# Shaping a minibinder for a phage terminase small subunit

A surface that mixes hydrocarbon with charge poses a chemical problem: a binder must cover the oily side chains without stranding charged ones away from water or a partner. Here that surface belonged to a phage terminase small subunit from Mycobacteriaceae, and the binder had 64 residues. Every structure and outcome below is a prediction, with no measured affinity behind it.

Target sequence: MKKSPMPPKLGESGRALWRQVAEEFAIDEHERLVLVRACRTLDLIDQLQAVVDREGLIAESSQGSRAHPALTEMRQQQLVLVRLLKTLRLEFGEQQQAKPTTLRSVGA

Starting binder: PRPDGRLMSPAPVAALARIFRRELDLRRRNGDPPDAVRGLREAVELVERDDPDAWDALERVLAQ

The starting design, whose first and third helices faced the target, served as the initial lead. All substitutions were in the binder.

## D to W at position 56 and E to W at position 59

Both acids formed salt bridges with target K86, and binder E59 also engaged target R83 and L79. The modelled interface deteriorated sharply, and no reliable pose emerged. Trading two complementary charges for bulky rings probably suited this basic patch poorly.

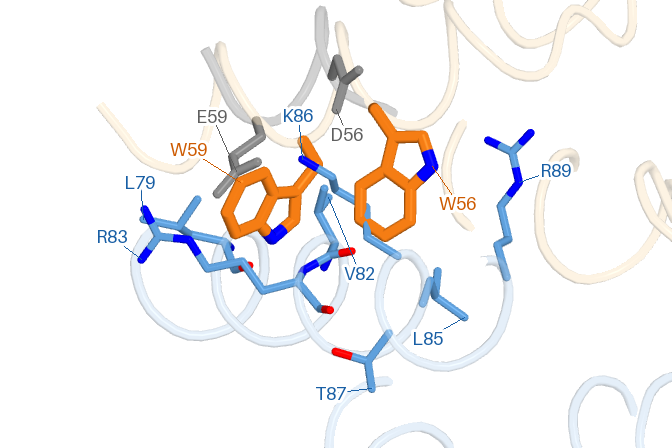
Tryptophans 56 and 59 are overlaid on the earlier pose near target R83 and K86, with old side chains gray, new ones orange and target residues blue. These views use one predicted model apiece and draw its polar contacts as dashes; the text goes by what most predictions agree on, which may be fewer bonds.

## R to H at position 18 and R to S at position 22

Both arginines paired with target D46; binder R18 also hydrogen-bonded to target S13, and binder R22 lay against target Q49. Predicted affinity hardly moved. The histidine hydrogen-bonded to D46 and the serine grazed Q49, so these salt bridges appeared replaceable.

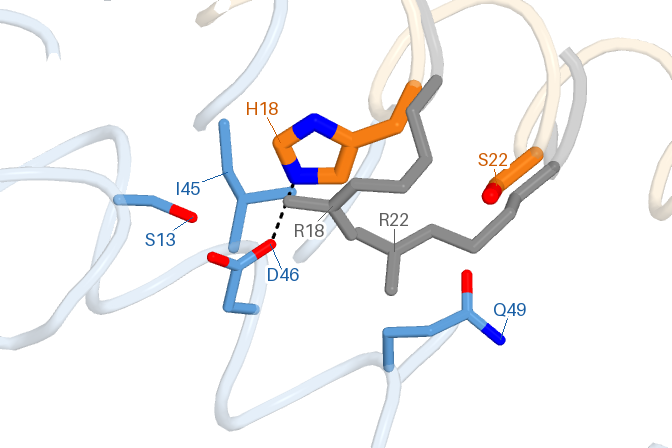
Histidine 18 and serine 22 are shown with target S13, D46 and Q49.

## R to E at position 18

This substitution reversed the charge that faced target S13 and D46. The modelled interface held steady. The glutamate found no lasting partner, again suggesting that the arginine contributed little in this pose.

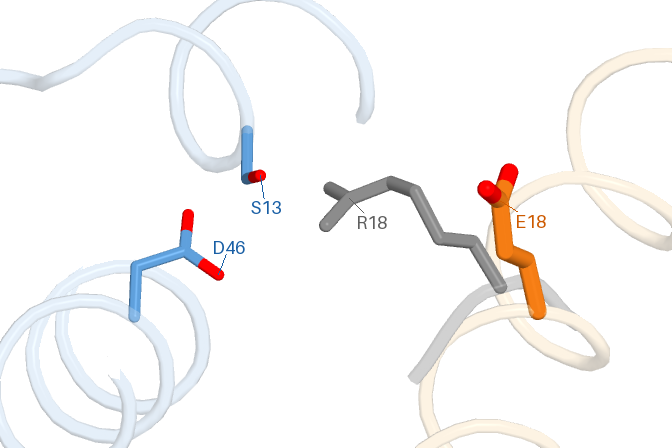
Glutamate 18 is shown with target S13 and D46.

## F to R at position 20 and W to F at position 55

Binder F20 rested on target Q78 and V82, and binder W55 on target V82, L85, K86 and R89. Predicted affinity was lower. The binder shifted, and the new phenylalanine kept the tryptophan's partners except V82. The arginine hydrogen-bonded to Q78 but approached target R75, so repulsion and lost hydrophobic cover may both have mattered.

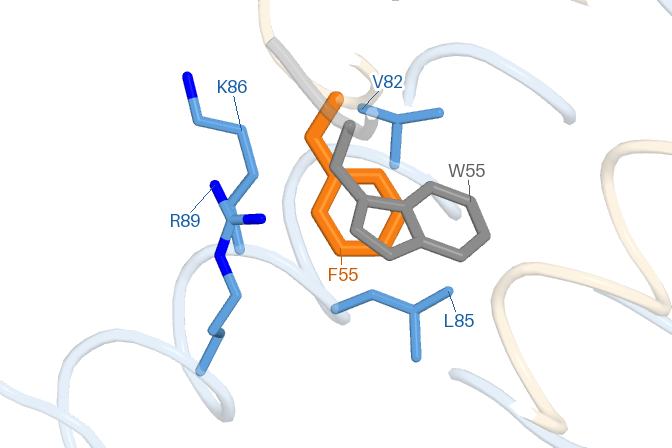
Phenylalanine 55 is shown with target V82, L85, K86 and R89.

## R to L at position 6 and W to F at position 55

Binder R6, in the N-terminal loop, had no steady partner, while binder W55 covered the patch around target L85. The modelled interface improved, and this mutant became the current lead. In a shifted pose, the leucine brushed target F25, binder S9 settled against it too, and binder F55 lay on target L85, K86 and R89. Neither substitution was isolated, but the shared ring change now seemed less likely to explain the preceding loss.

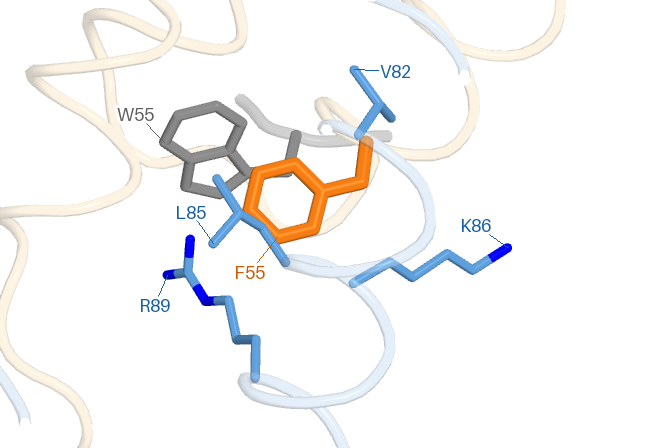
Phenylalanine 55 is shown beside target V82, L85, K86 and R89.

## R to Q at position 18

In the current lead, binder R18 only skimmed target S13. Predicted affinity fell. The glutamine had no stable contact, the pose moved, and binder R22 lost its bridge to target D46. Since glutamate had been tolerated earlier, the local contacts did not explain the drop.

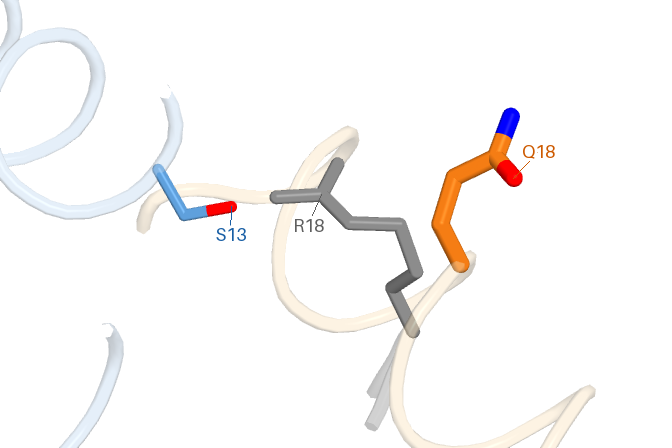
Glutamine 18 is shown with target S13.

## M to L at position 8

Binder M8, in the N-terminal loop, made no persistent target contact. Predicted affinity stayed level. The leucine was equally unengaged, which probably made the exchange immaterial.

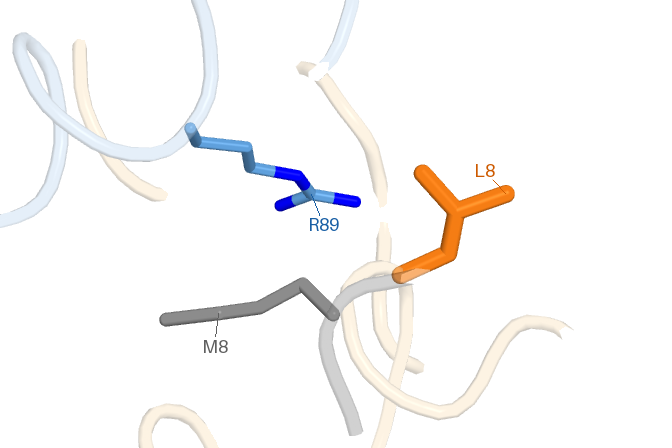
Leucine 8 is shown near target R89, with the old binder overlaid on the new pose.

## D to G at position 50

Binder D50, in the loop before the third helix, formed a salt bridge with target R89. The modelled interface was about as good as before, and the lead stood. The pose shifted and glycine made no steady contact, suggesting a dispensable bridge.

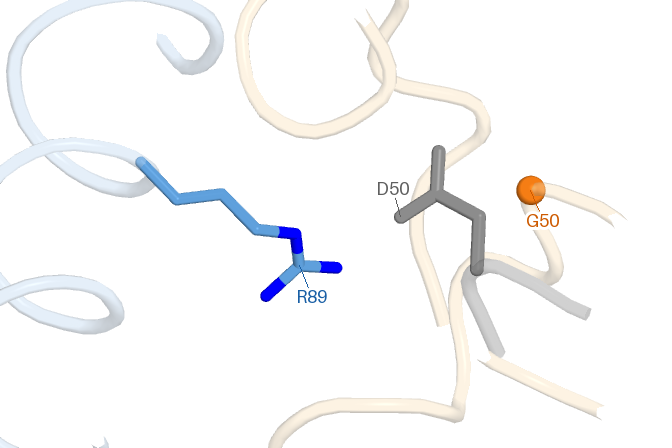
Glycine 50 is shown with target R89.

## I to F at position 19 and E to D at position 59

Binder I19 sat against target L42 and I45; binder E59 touched target L79 and bridged target R83 and K86. Predicted affinity was far lower. The phenylalanine added target Q78 to the isoleucine's partners, while the aspartate kept both bridges but lost L79. The larger ring may have displaced the helix, since binder E23 lost its bridge to target R75, but neither substitution was tested alone.

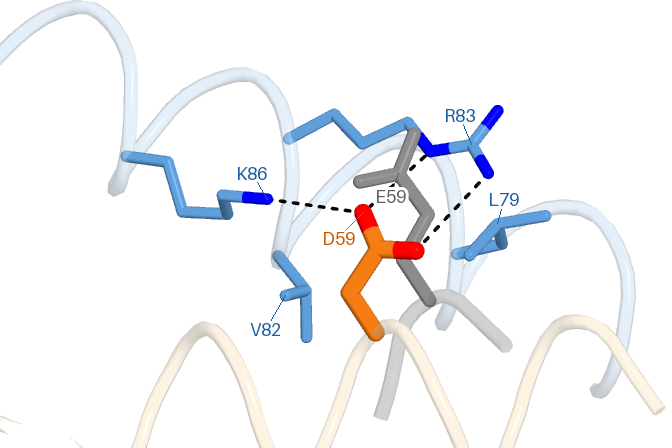
Aspartate 59 is shown with target L79, R83 and K86.

## L to Q at position 58 and A to F at position 63

In the third helix, binder L58 covered target V82 and binder A63 just reached target L79. The modelled interface deteriorated badly, leaving no dependable pose. A polar amide against valine, or a ring needing more room than alanine, could have been responsible.

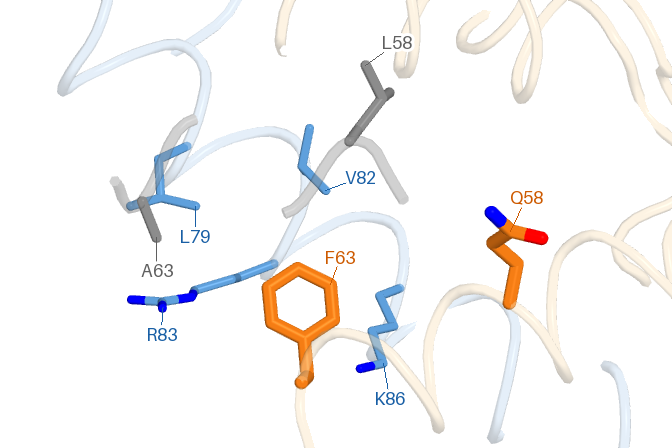
Glutamine 58 and phenylalanine 63 are overlaid on the earlier pose near target L79 and V82.

## R to Y at position 27

Binder R27 lay close to the like charge of target R75. Predicted affinity was essentially unchanged. The tyrosine hydrogen-bonded to R75 and met target L57 in a shifted pose, but these attractive contacts brought no net benefit.

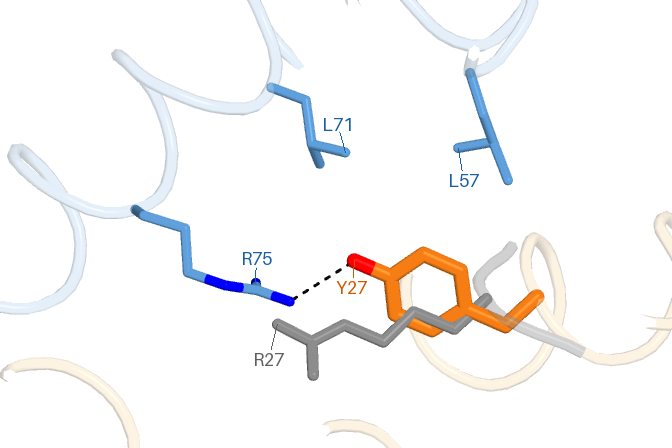
Tyrosine 27 is shown with target L57 and R75, with the old binder overlaid on the new pose.

## P to T at position 12 and F to N at position 20

Binder P12 leaned on target L85, and binder F20 on target Q78 and V82. Predicted affinity dropped steeply, and no pose could be trusted. Both substitutions put polar groups where hydrocarbon had been, a plausible cause.

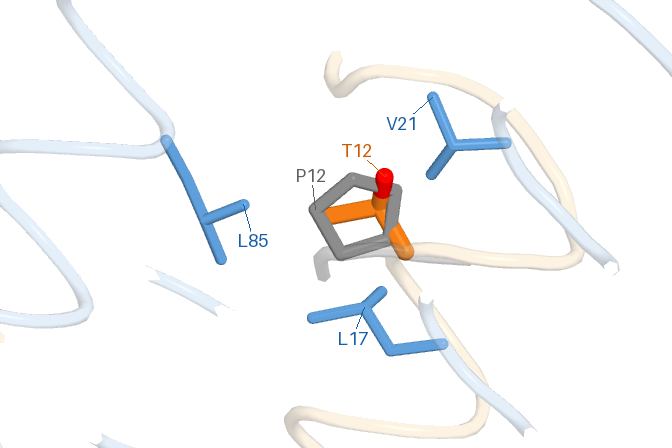
Threonine 12 is shown with target L17, V21 and L85.

## A to Q at position 15 and D to E at position 32

Binder A15 scarcely reached target L42, and binder D32, in a loop, had no regular partner. Predicted affinity was higher, making this mutant the current lead. The glutamine lay against L42 and the glutamate bridged to target R75. Extra reach probably helped, though the credit could not be divided.

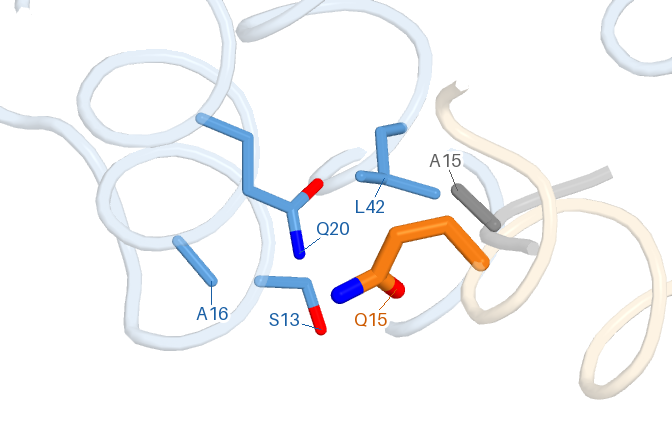
Glutamine 15 is shown with target A16, Q20 and L42.

## E to F at position 23 and E to D at position 59

Binder E23 bridged target R75 and hydrogen-bonded to target Q78, while binder E59 paired with target R83 and K86. The modelled interface improved, and both substitutions were carried forward. As the pose shifted, the phenylalanine nestled among target L42, I45, Q78 and L81, and the aspartate retained both bridges. Filling that largely hydrophobic hollow was the likelier benefit, although it was not isolated.

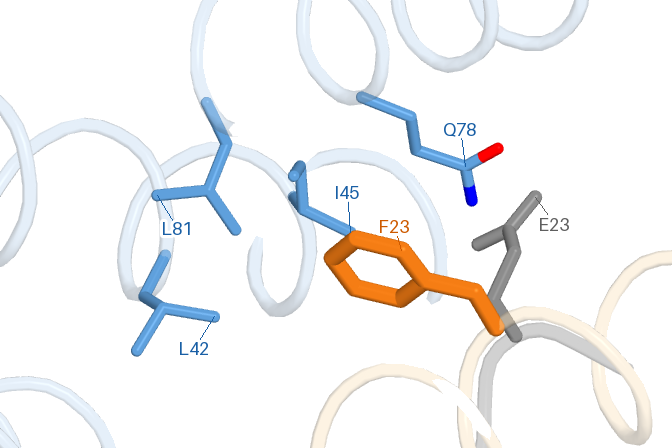
Phenylalanine 23 is shown among target L42, I45, Q78 and L81, with the old binder overlaid on the new pose.

## F to E at position 20 and F to M at position 55

Binder F20 now covered target V82 and L85, and binder F55 lay on target L85, K86 and R89. The modelled interface deteriorated severely, with no credible pose. Placing a carboxylate against hydrocarbon was probably costly, and losing the second ring may have added to the damage.

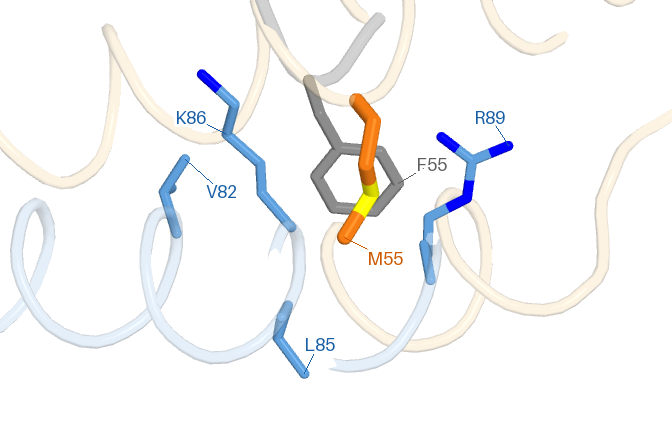
Methionine 55 is overlaid on the earlier pose near target L85, K86 and R89.

## A to N at position 11 and R to Y at position 27

Binder A11 grazed target Q20 and E24; binder R27 now lay against target R75 and hydrogen-bonded to target Q78. Predicted affinity was much lower, and the pose was uncertain. Tyrosine's earlier neutrality cast suspicion on the asparagine, but the lead had changed since then.

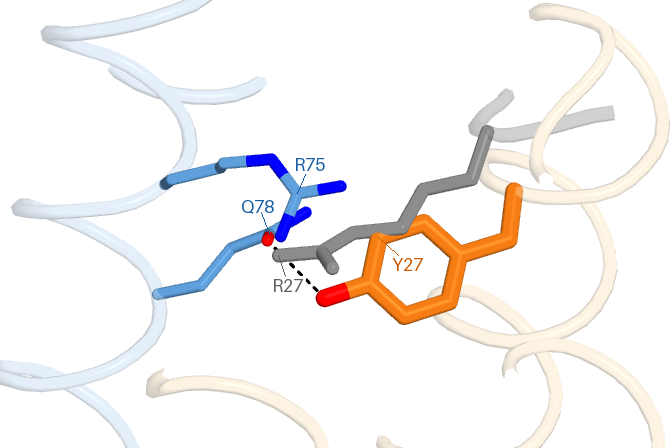
Tyrosine 27 is shown with target R75 and Q78.

## D to G at position 50

By now, binder D50 had no steady target contact. Predicted affinity rose, and this mutant became the current lead. The glycine lightly touched target F92, G93 and Q95. In the shifted pose, binder R2 paired with target E31, while binder L6 covered target F25 and formed a backbone hydrogen bond with target R89. Glycine may have made room for the target's loop, an advantage that apparently depended on context, given its earlier neutrality.

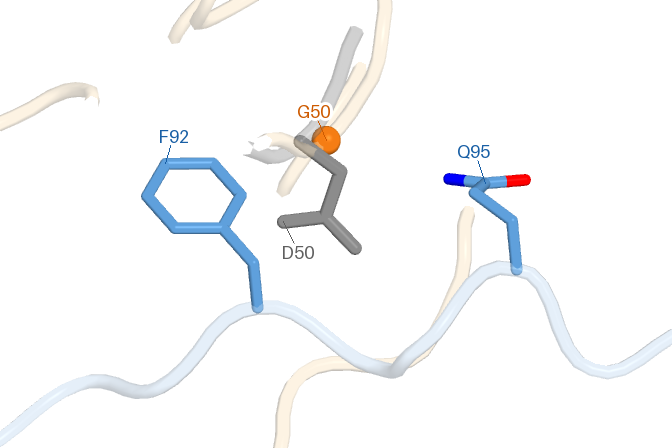
Glycine 50 is shown with target F92 and Q95.

## R to F at position 27

Binder R27 still lay against target R75 and hydrogen-bonded to target Q78. The modelled interface was neither better nor worse, so the lead was retained. The ring rested on R75 without the hydrogen bond, a loss that perhaps offset the relief of repulsion.

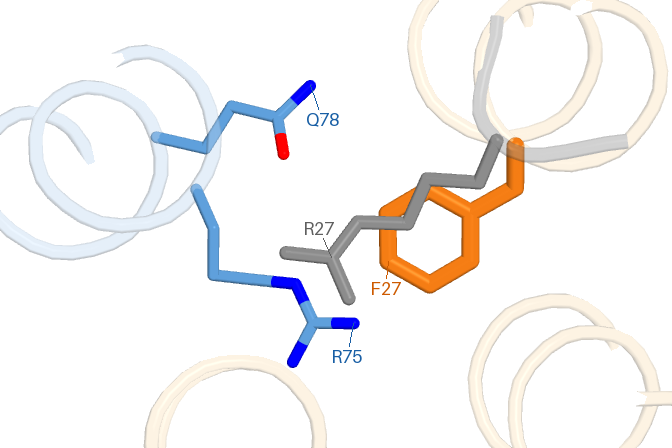
Phenylalanine 27 is shown with target R75 and Q78.

## What this target wants from a binder

The best design carried L6, Q15, F23, E32, G50, F55 and D59. Its modelled interface was confidently placed and far better than the starting one.

Final binder: PRPDGLLMSPAPVAQLARIFRRFLDLRRRNGEPPDAVRGLREAVELVERGDPDAFDALDRVLAQ

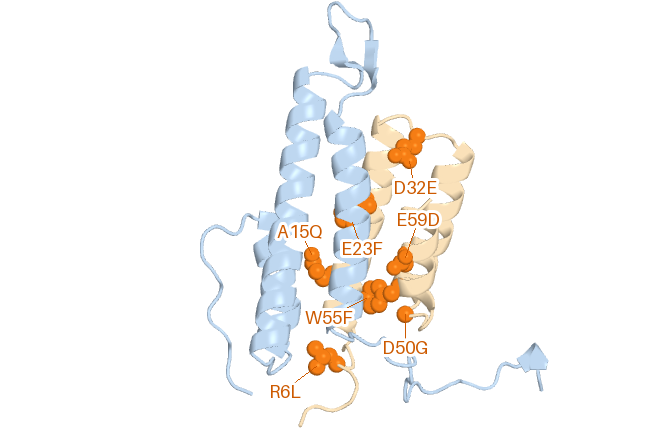
The final complex shows the target in pale blue, the binder in pale orange and the changed side chains as orange spheres.

The predictions favored a hydrophobic center: binder F20, F23 and F55, supported by L16, I19 and L58, covering target L42, I45, L81, V82 and L85. Around it, they favored acids at binder positions 32, 56 and 59, facing target R75, K86 and R83. The best model also placed binder L6 and M8 against target F25 and L90, with backbone hydrogen bonds to the neighboring target loop and a small glycine at binder position 50.

Binder position 27 tolerated aromatic rings without gain, and position 18 gave mixed results. The predictions argued against polar or charged residues at binder positions 20 and 58, extra bulk at 19 and 63, and large rings replacing the acids at 56 and 59. Each of those warnings came from paired substitutions, so individual blame remained an inference.